# A nanobody against a Photorhabdus RelE/ParE family toxin

The target was a type II toxin-antitoxin system RelE/ParE family toxin from Photorhabdus.

Target sequence: MSSVIVTPAATRDINRLIDFLYQRDTVAAKSALSIISKHIQALESNVLSGRPTEIYPLFELIIPFGGTGYILLYRELPGSNTRYILAIRHQREINYKH

Starting nanobody, numbered sequentially along the chain: QVQLQESGGGLVQAGGSLRLSCKASGITFSDVMTTWYRQAPGKERELVALITTRGHAVTVDSVKGRFTISRDNVQNTVYLEMNNLKPEDTAVYYCNAQSDSSGPSYWGQGTQVTVSS

Predicted complex (target, then binder):
């Protein structure tokens, strides 16, 4: 079991993603929070682990949602047992905003 | 200084209702995203409900239809209305505020909700 910390930057990403979905599909917006929360819980329980990125110690977890989904970027240093959620982006976003 | 104070918790029988309040000083709730979290004994803290800076309210599936998050900009207060409470809802409930800009998030000290069977 790993501790998971949602950073302020990732919290702002959730706010932006929910507002975007709410304007386009209110039902989807309400479902997106549950799906994101379930994947964060799966990281805590080690049911899921992300894939390493080209930049150590960064990992990416794909969160499927409809025909696309989200990419969750997290950091995990050896020996810490803590995963820091750094960003959450829609898979079709051109760039990450911080 | 920013301070968040939760209130409204207590002991209630299953099927009952409670309304939690989160009052803020040092920030205006219409400028921040507000999230309710809960932590049951022996479990990790979990997200329950969120209201965005624009006022869009969402809840997780486990409490959908039973819990409602809302914001009163006049009283600068965020509420969590909890209906049809179940023993599984027993937890300490925390209010969290986060602005759109960079900076720390803010947490209240929590309020205990206990649902007896």
């Amino acid at each position: 079991m790993s501790s998971v910390i949602v950073t302020p930057a990732a919290t702002r990403d959730i706010n932006r993603l929910i507002d975007f979905l709410y304007q386009r599909d209110t039902v989807a917006a309400k479902s997106a929070l549950s799906i994101i929360s379930k994947h964060i819980q799966a990281l805590e329980s080690n049911v899921l682990s992300g894939r390493p990125t080209e930049i150590y110690p960064l990992f990416e977890l794909i969160i499927p949602f409809g025909g696309t989904g989200y990419i969750l970027l997290y950091r995990e240093l050896p020996g810490s047992n803590t995963r820091y959620i750094l960003a959450i982006r829609h898979q079709r976003e051109i760039n990450y905003k911080h | 200084q920013v301070q968040l104070q939760e209130s409204g918790g207590g002991l209630v029988q299953a099927g009952g209702s409670l309304r939690l309040s989160c009052k803020a000083s040092g920030i205006t709730f219409s400028d921040v995203m507000t999230t309710w979290y809960r932590q049951a004994p022996g479990k990790e803290r979990e997200l329950v409900a969120l209201i965005t800076t624009r006022g869009h309210a969402v809840t997780v599936d486990s409490v959908k239809g039973r819990f409602t998050i809302s914001r009163d900009n006049v009283q600068n207060t965020v509420y969590l209305e909890m209906n049809n409470l179940k023993p599984e809802d027993t937890a300490v409930y925390y209010c969290n505020a986060q602005s759109d800009s960079s900076g720390p998030s803010y947490w209240g000290q929590g309020t205990q909700v206990t649902v007896s069977s």

All structures and binding effects here came from a prediction model, not from experiments.

## 1. R54G

We began with R54G in CDR2, which made the nanobody less likely to bind, by the model. Arg54 had rested against the target's Asp19, and the glycine variant had no reliable pose. Losing a positive side chain beside that acid may have been the cause. We kept the parent sequence.

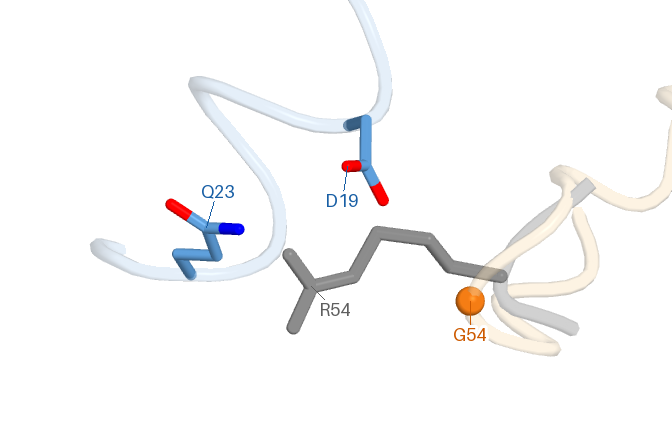
R54G near target Asp19 and Gln23, with the old side chain gray, the new one orange and target residues blue. Here and below, any dashes link polar atoms that lie close in one sampled model; the text counts only contacts that most of the models share.

## 2. H56L

Nearby in CDR2, H56L was predicted to be harmless but no improvement, and was dropped. His56 had hydrogen-bonded to the target's Asp19 and touched Tyr22. In a shifted pose, leucine met Tyr22, Ala29 and Lys30, perhaps offsetting the lost bond with nonpolar contact.

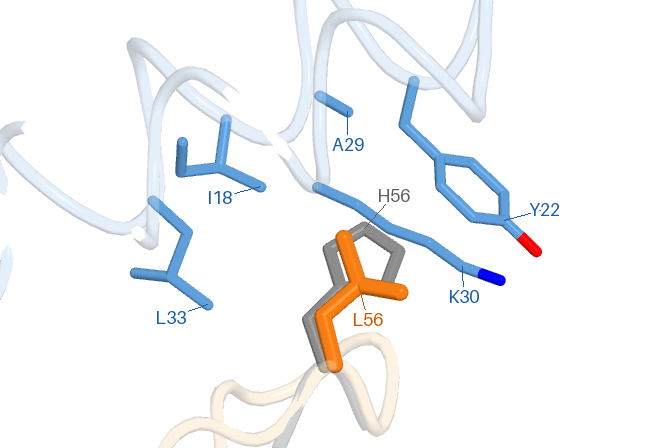
H56L near target Tyr22, Ala29 and Lys30, with the old binder laid onto the new pose.

## 3. S105G

In CDR3, S105G was predicted to be very harmful. Ser105 had only grazed the target's Pro8, so contacts did not explain why the variant lacked a dependable pose. Glycine may have loosened the loop.

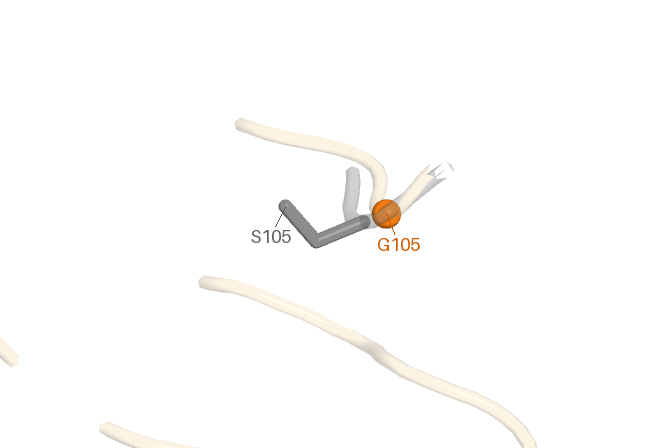
S105G, with no target residue close enough to be drawn.

## 4. H56R

H56R left the nanobody far less likely to bind, by the model. Histidine's contacts with target Asp19 and Tyr22 gave way to no trustworthy pose at all. Since leucine had been tolerated, arginine's length or charge was the likelier problem.

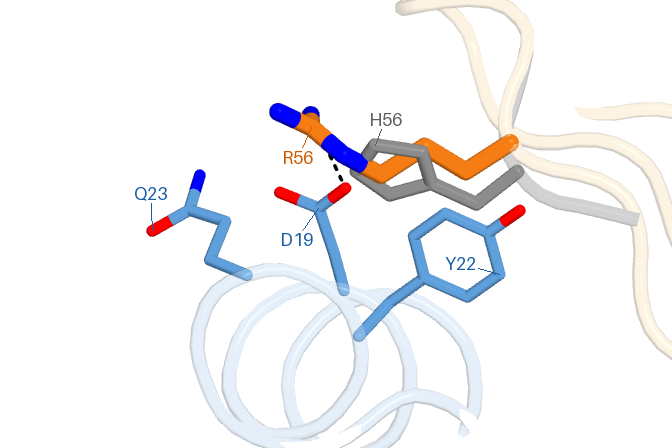
H56R near target Asp19, Tyr22 and Gln23.

## 5. T53Y, H56S and T59V

Together, the CDR2 mutations T53Y, H56S and T59V were predicted to be severely harmful. Thr53's backbone had hydrogen-bonded to the target's Asn15, His56 had engaged Asp19 and Tyr22, and Thr59 had been peripheral. The model could not place the variant reliably, and no single mutation could be blamed.

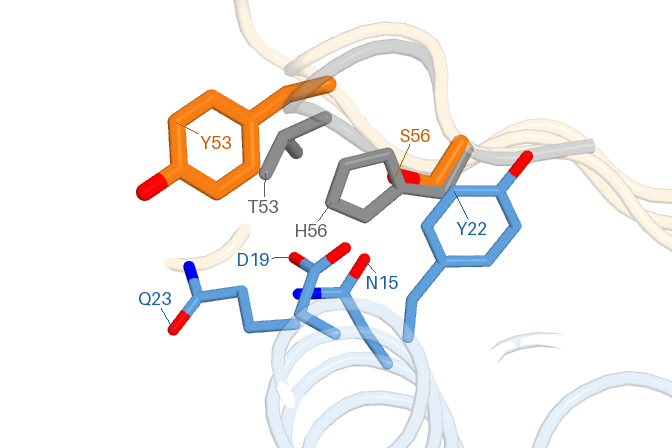
H56S and T53Y near target Asn15, Asp19 and Tyr22, with the variant laid onto the earlier pose.

## 6. L50D, T53V and V58A

Binding also became much less likely, by the model, with L50D, T53V and V58A in CDR2. Leu50 and Val58 had both covered the target's Leu33, and Thr53 had bonded to Asn15. No convincing pose remained. Adding a charge and trimming a side chain against a greasy surface were plausible causes. The starting design was still the parent sequence.

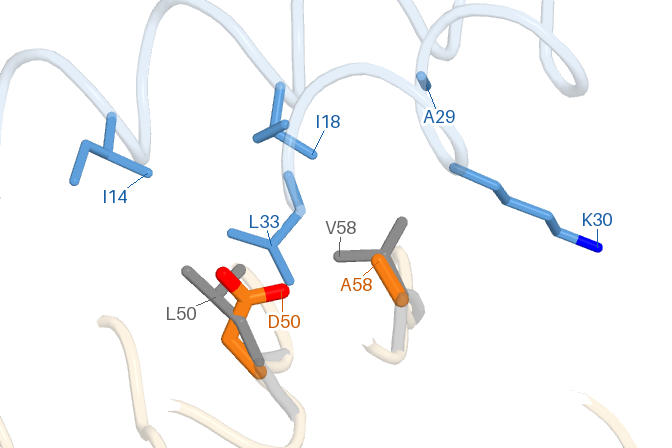
V58A and L50D near target Ile18 and Leu33, with the variant laid onto the earlier pose.

## 7. Q98V

Q98V in CDR3 was predicted to be helpful and entered the parent sequence. Glutamine had lain against the target's Pro8 and Thr11. Valine kept both and added Arg12, although the nanobody's Asp100 lost its hydrogen bond to target Asn15. A compact nonpolar group probably suited the proline ring and threonine methyl better.

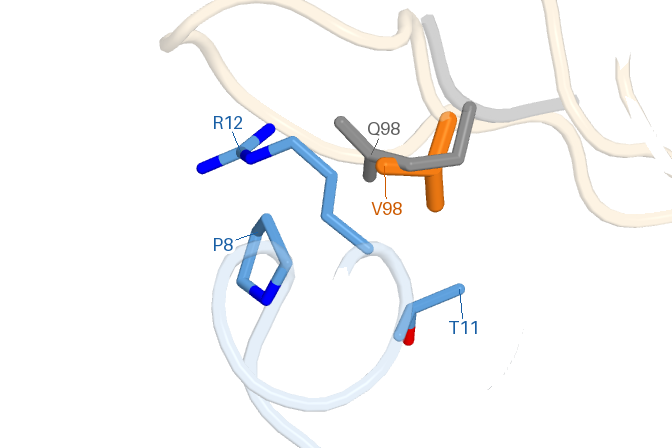
Q98V near target Pro8, Thr11 and Arg12.

## 8. H56I

With H56I, the nanobody was more likely to bind, by the model, and we carried the mutation forward. The pose shifted, and histidine's bond to target Asp19 was exchanged for isoleucine's packing against Ile18, Tyr22, Lys30 and Leu33. The nanobody's Tyr37 and Thr53 gained hydrogen bonds, while its Glu46 lost one.

Why had leucine not helped? Isoleucine's branching may have fitted better around target Ile18 and Leu33, though the two were tested in different parent sequences.

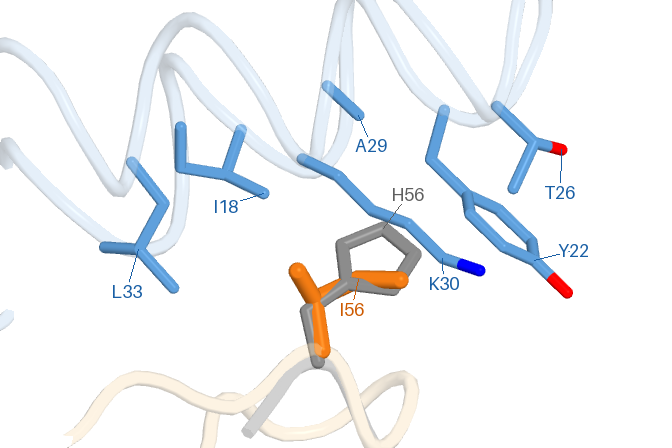
H56I near target Ile18, Tyr22, Lys30 and Leu33, with the old binder laid onto the new pose.

## 9. L50F, T59N and G103Y

The combination of L50F and T59N in CDR2 with G103Y in CDR3 was predicted to be very harmful. Phe50 kept the target's Leu33 and added Ser37, position 59 still only brushed Gln41, and Tyr103 kept the backbone bond to Arg12. The nanobody's Ile56 lost target Ile18. Crowding by the new rings was possible, but these modest changes hardly explained so large a drop.

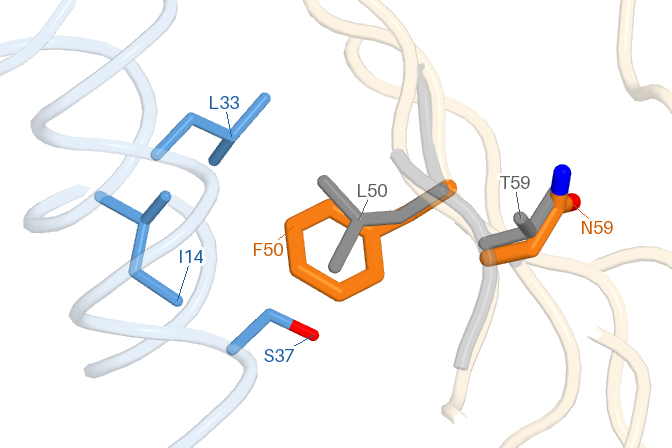
L50F and T59N, with target Ile14, Leu33 and Ser37.

## 10. D100S

D100S in CDR3 was predicted to make no real difference and was set aside. Both side chains merely skimmed the target's Arg12 and Asn15, suggesting that the negative charge contributed little in this parent sequence.

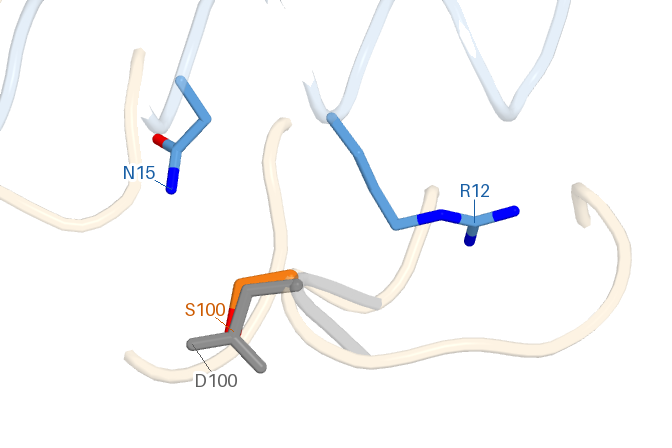
D100S near target Arg12 and Asn15.

## 11. T53G, I56L and S101T

T53G and I56L in CDR2, with S101T in CDR3, were predicted to be harmless, without earning a place in the parent sequence. Gly53 lost threonine's side-chain contacts with target Asn15 but kept the backbone bond, and Thr101 kept its own to Arg12. Leu56 gave up target Ile18 and Leu33 and gained Ala29. New contacts, from the nanobody's Asp31 to Asn15 and its Thr52 to Leu33, may have compensated.

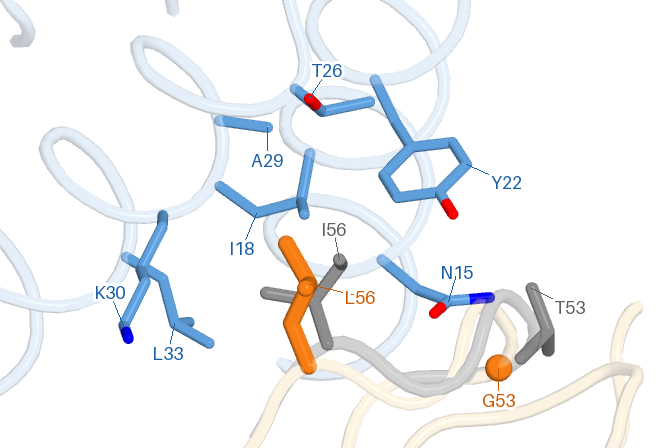
I56L and T53G near target Asn15, Ile18, Tyr22 and Leu33.

## 12. T53E, S102H and P104N

T53E in CDR2, joined by S102H and P104N in CDR3, made binding far less likely, by the model. Glu53 preserved the contacts with target Asn15, but positions 102 and 104 lost their light touch on Arg12, and the nanobody's Val98 lost that arginine too. Removing proline may have unsettled the loop, although this round could not isolate it.

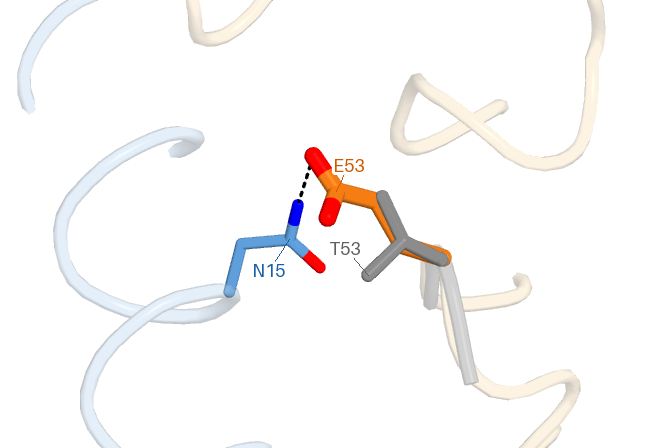
T53E near target Asn15.

## 13. R54K, V58L and S99A

The model predicted R54K and V58L in CDR2, with S99A in CDR3, to be harmful. Lysine still touched the target's Asp19 and Tyr22 but lacked the salt bridge that arginine had by then formed with Asp19. Leu58 added target Ser34, and Ala99 kept the backbone bond to Arg12. The missing salt bridge was a reasonable suspect, consistent with round 1.

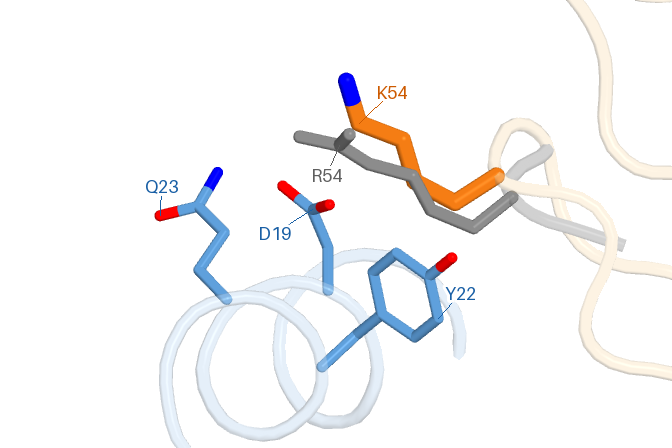
R54K near target Asp19, Tyr22 and Gln23.

## 14. S99I

On its own, S99I in CDR3 was predicted to be neutral, so the parent sequence stood. Position 99 bonded to the target's Arg12 through its backbone, which isoleucine could do as well as serine. The nanobody's Asp100 regained its bond to target Asn15, without evident benefit.

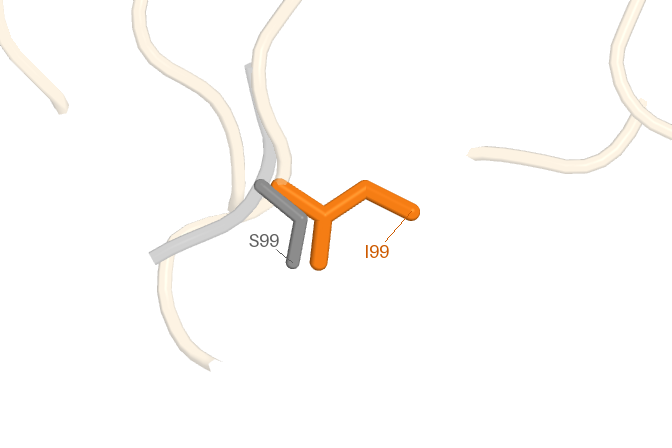
S99I, with no target residue close enough to be drawn.

## 15. S101H

S101H, also in CDR3, left binding about as likely, by the model, and was not adopted. Again the backbone held the target's Arg12 before and after, probably explaining why the side chain mattered little.

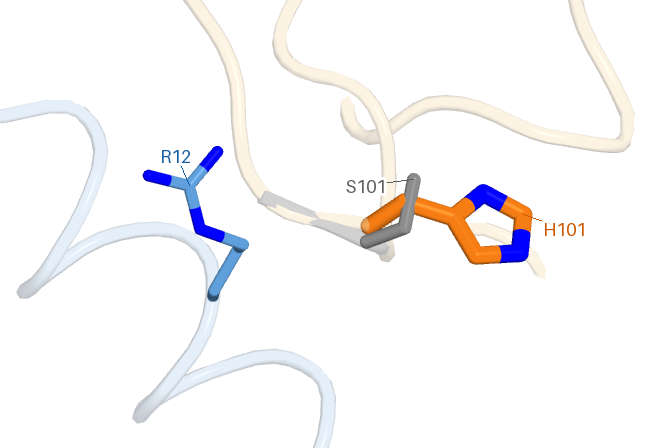
S101H near target Arg12.

## 16. V32S, L50I and S99I

V32S in CDR1, L50I in CDR2 and S99I in CDR3 were together predicted to be helpful, and all joined the parent sequence. Position 32 made no lasting target contact either way, Ile50 still covered the target's Leu33, and Ile99 still bonded to Arg12.

The changes came around them. The nanobody's Leu47 gained target Ser37, its Ile56 traded Leu33 for Ala29, its Val58 traded Ser37 for Ser34, and its Tyr37 lost a hydrogen bond. Since S99I alone had been neutral, the gain probably involved one or both of the other mutations.

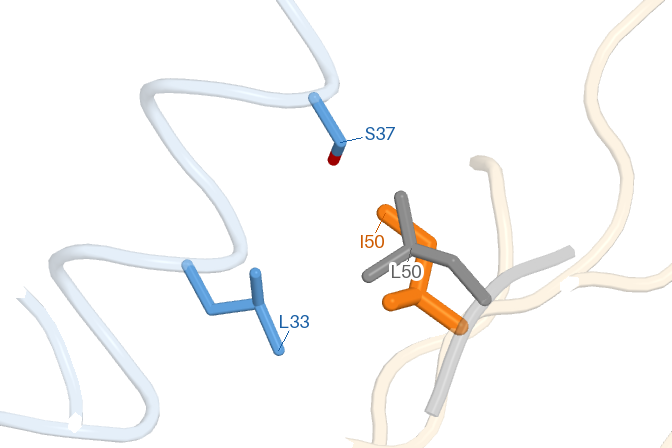
L50I near target Leu33 and Ser37.

## 17. T52L, I56W and V58E

T52L, I56W and V58E in CDR2 were predicted to be harmless, though no better, and were not kept. Leu52 extended threonine's contact with target Ile18 to Ile14, Asn15 and Leu33. Trp56 lost target Ala29, Glu58 lost Lys30, and the nanobody's Ile50 lost Leu33. Gains and losses may have balanced.

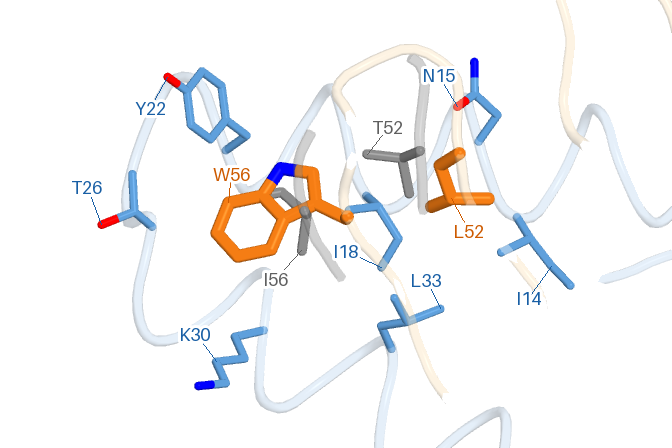
I56W and T52L near target Ile14, Ile18, Tyr22 and Leu33.

## What the predictions favored

The best design came from round 16 and carried V32S, L50I, H56I, Q98V and S99I. By the model, it was far more likely to bind than the starting nanobody, with a confidently predicted interface.

Final sequence: QVQLQESGGGLVQAGGSLRLSCKASGITFSDSMTTWYRQAPGKERELVAIITTRGIAVTVDSVKGRFTISRDNVQNTVYLEMNNLKPEDTAVYYCNAVIDSSGPSYWGQGTQVTVSS

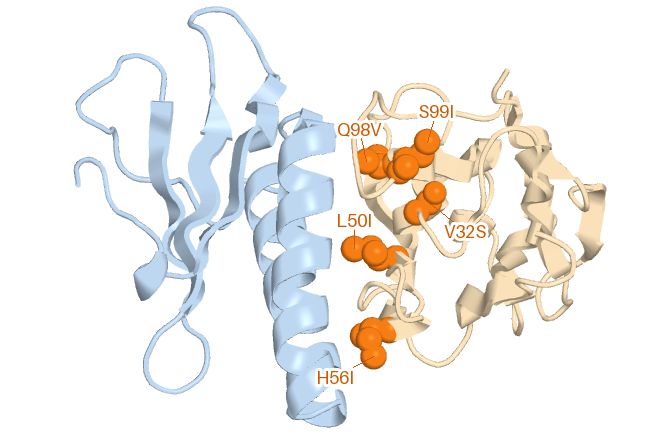
The final complex, with the target pale blue, the nanobody pale orange and side chains that differ from the start as orange spheres.

The predictions favored nonpolar cover for the target's helical surface around Ile18, Tyr22 and Leu33, supplied by the nanobody's Ile50, Thr52, Ile56 and Val58. Compact branched side chains had the clearest support at positions 56 and 98, the latter facing target Pro8, Thr11 and Arg12.

Among polar contacts, they favored keeping the nanobody's Arg54 against target Asp19, and a small residue at 53 whose backbone reached Asn15. CDR3 held the target's Arg12 through backbone bonds, leaving side-chain freedom at 99, 100 and 101.

The mutations to avoid, by the model, were glycine at nanobody positions 54 and 105 and arginine at 56. Aspartate or phenylalanine at 50, larger residues at 53 and replacement of Pro104 also deserved caution, although each was tested only alongside other mutations.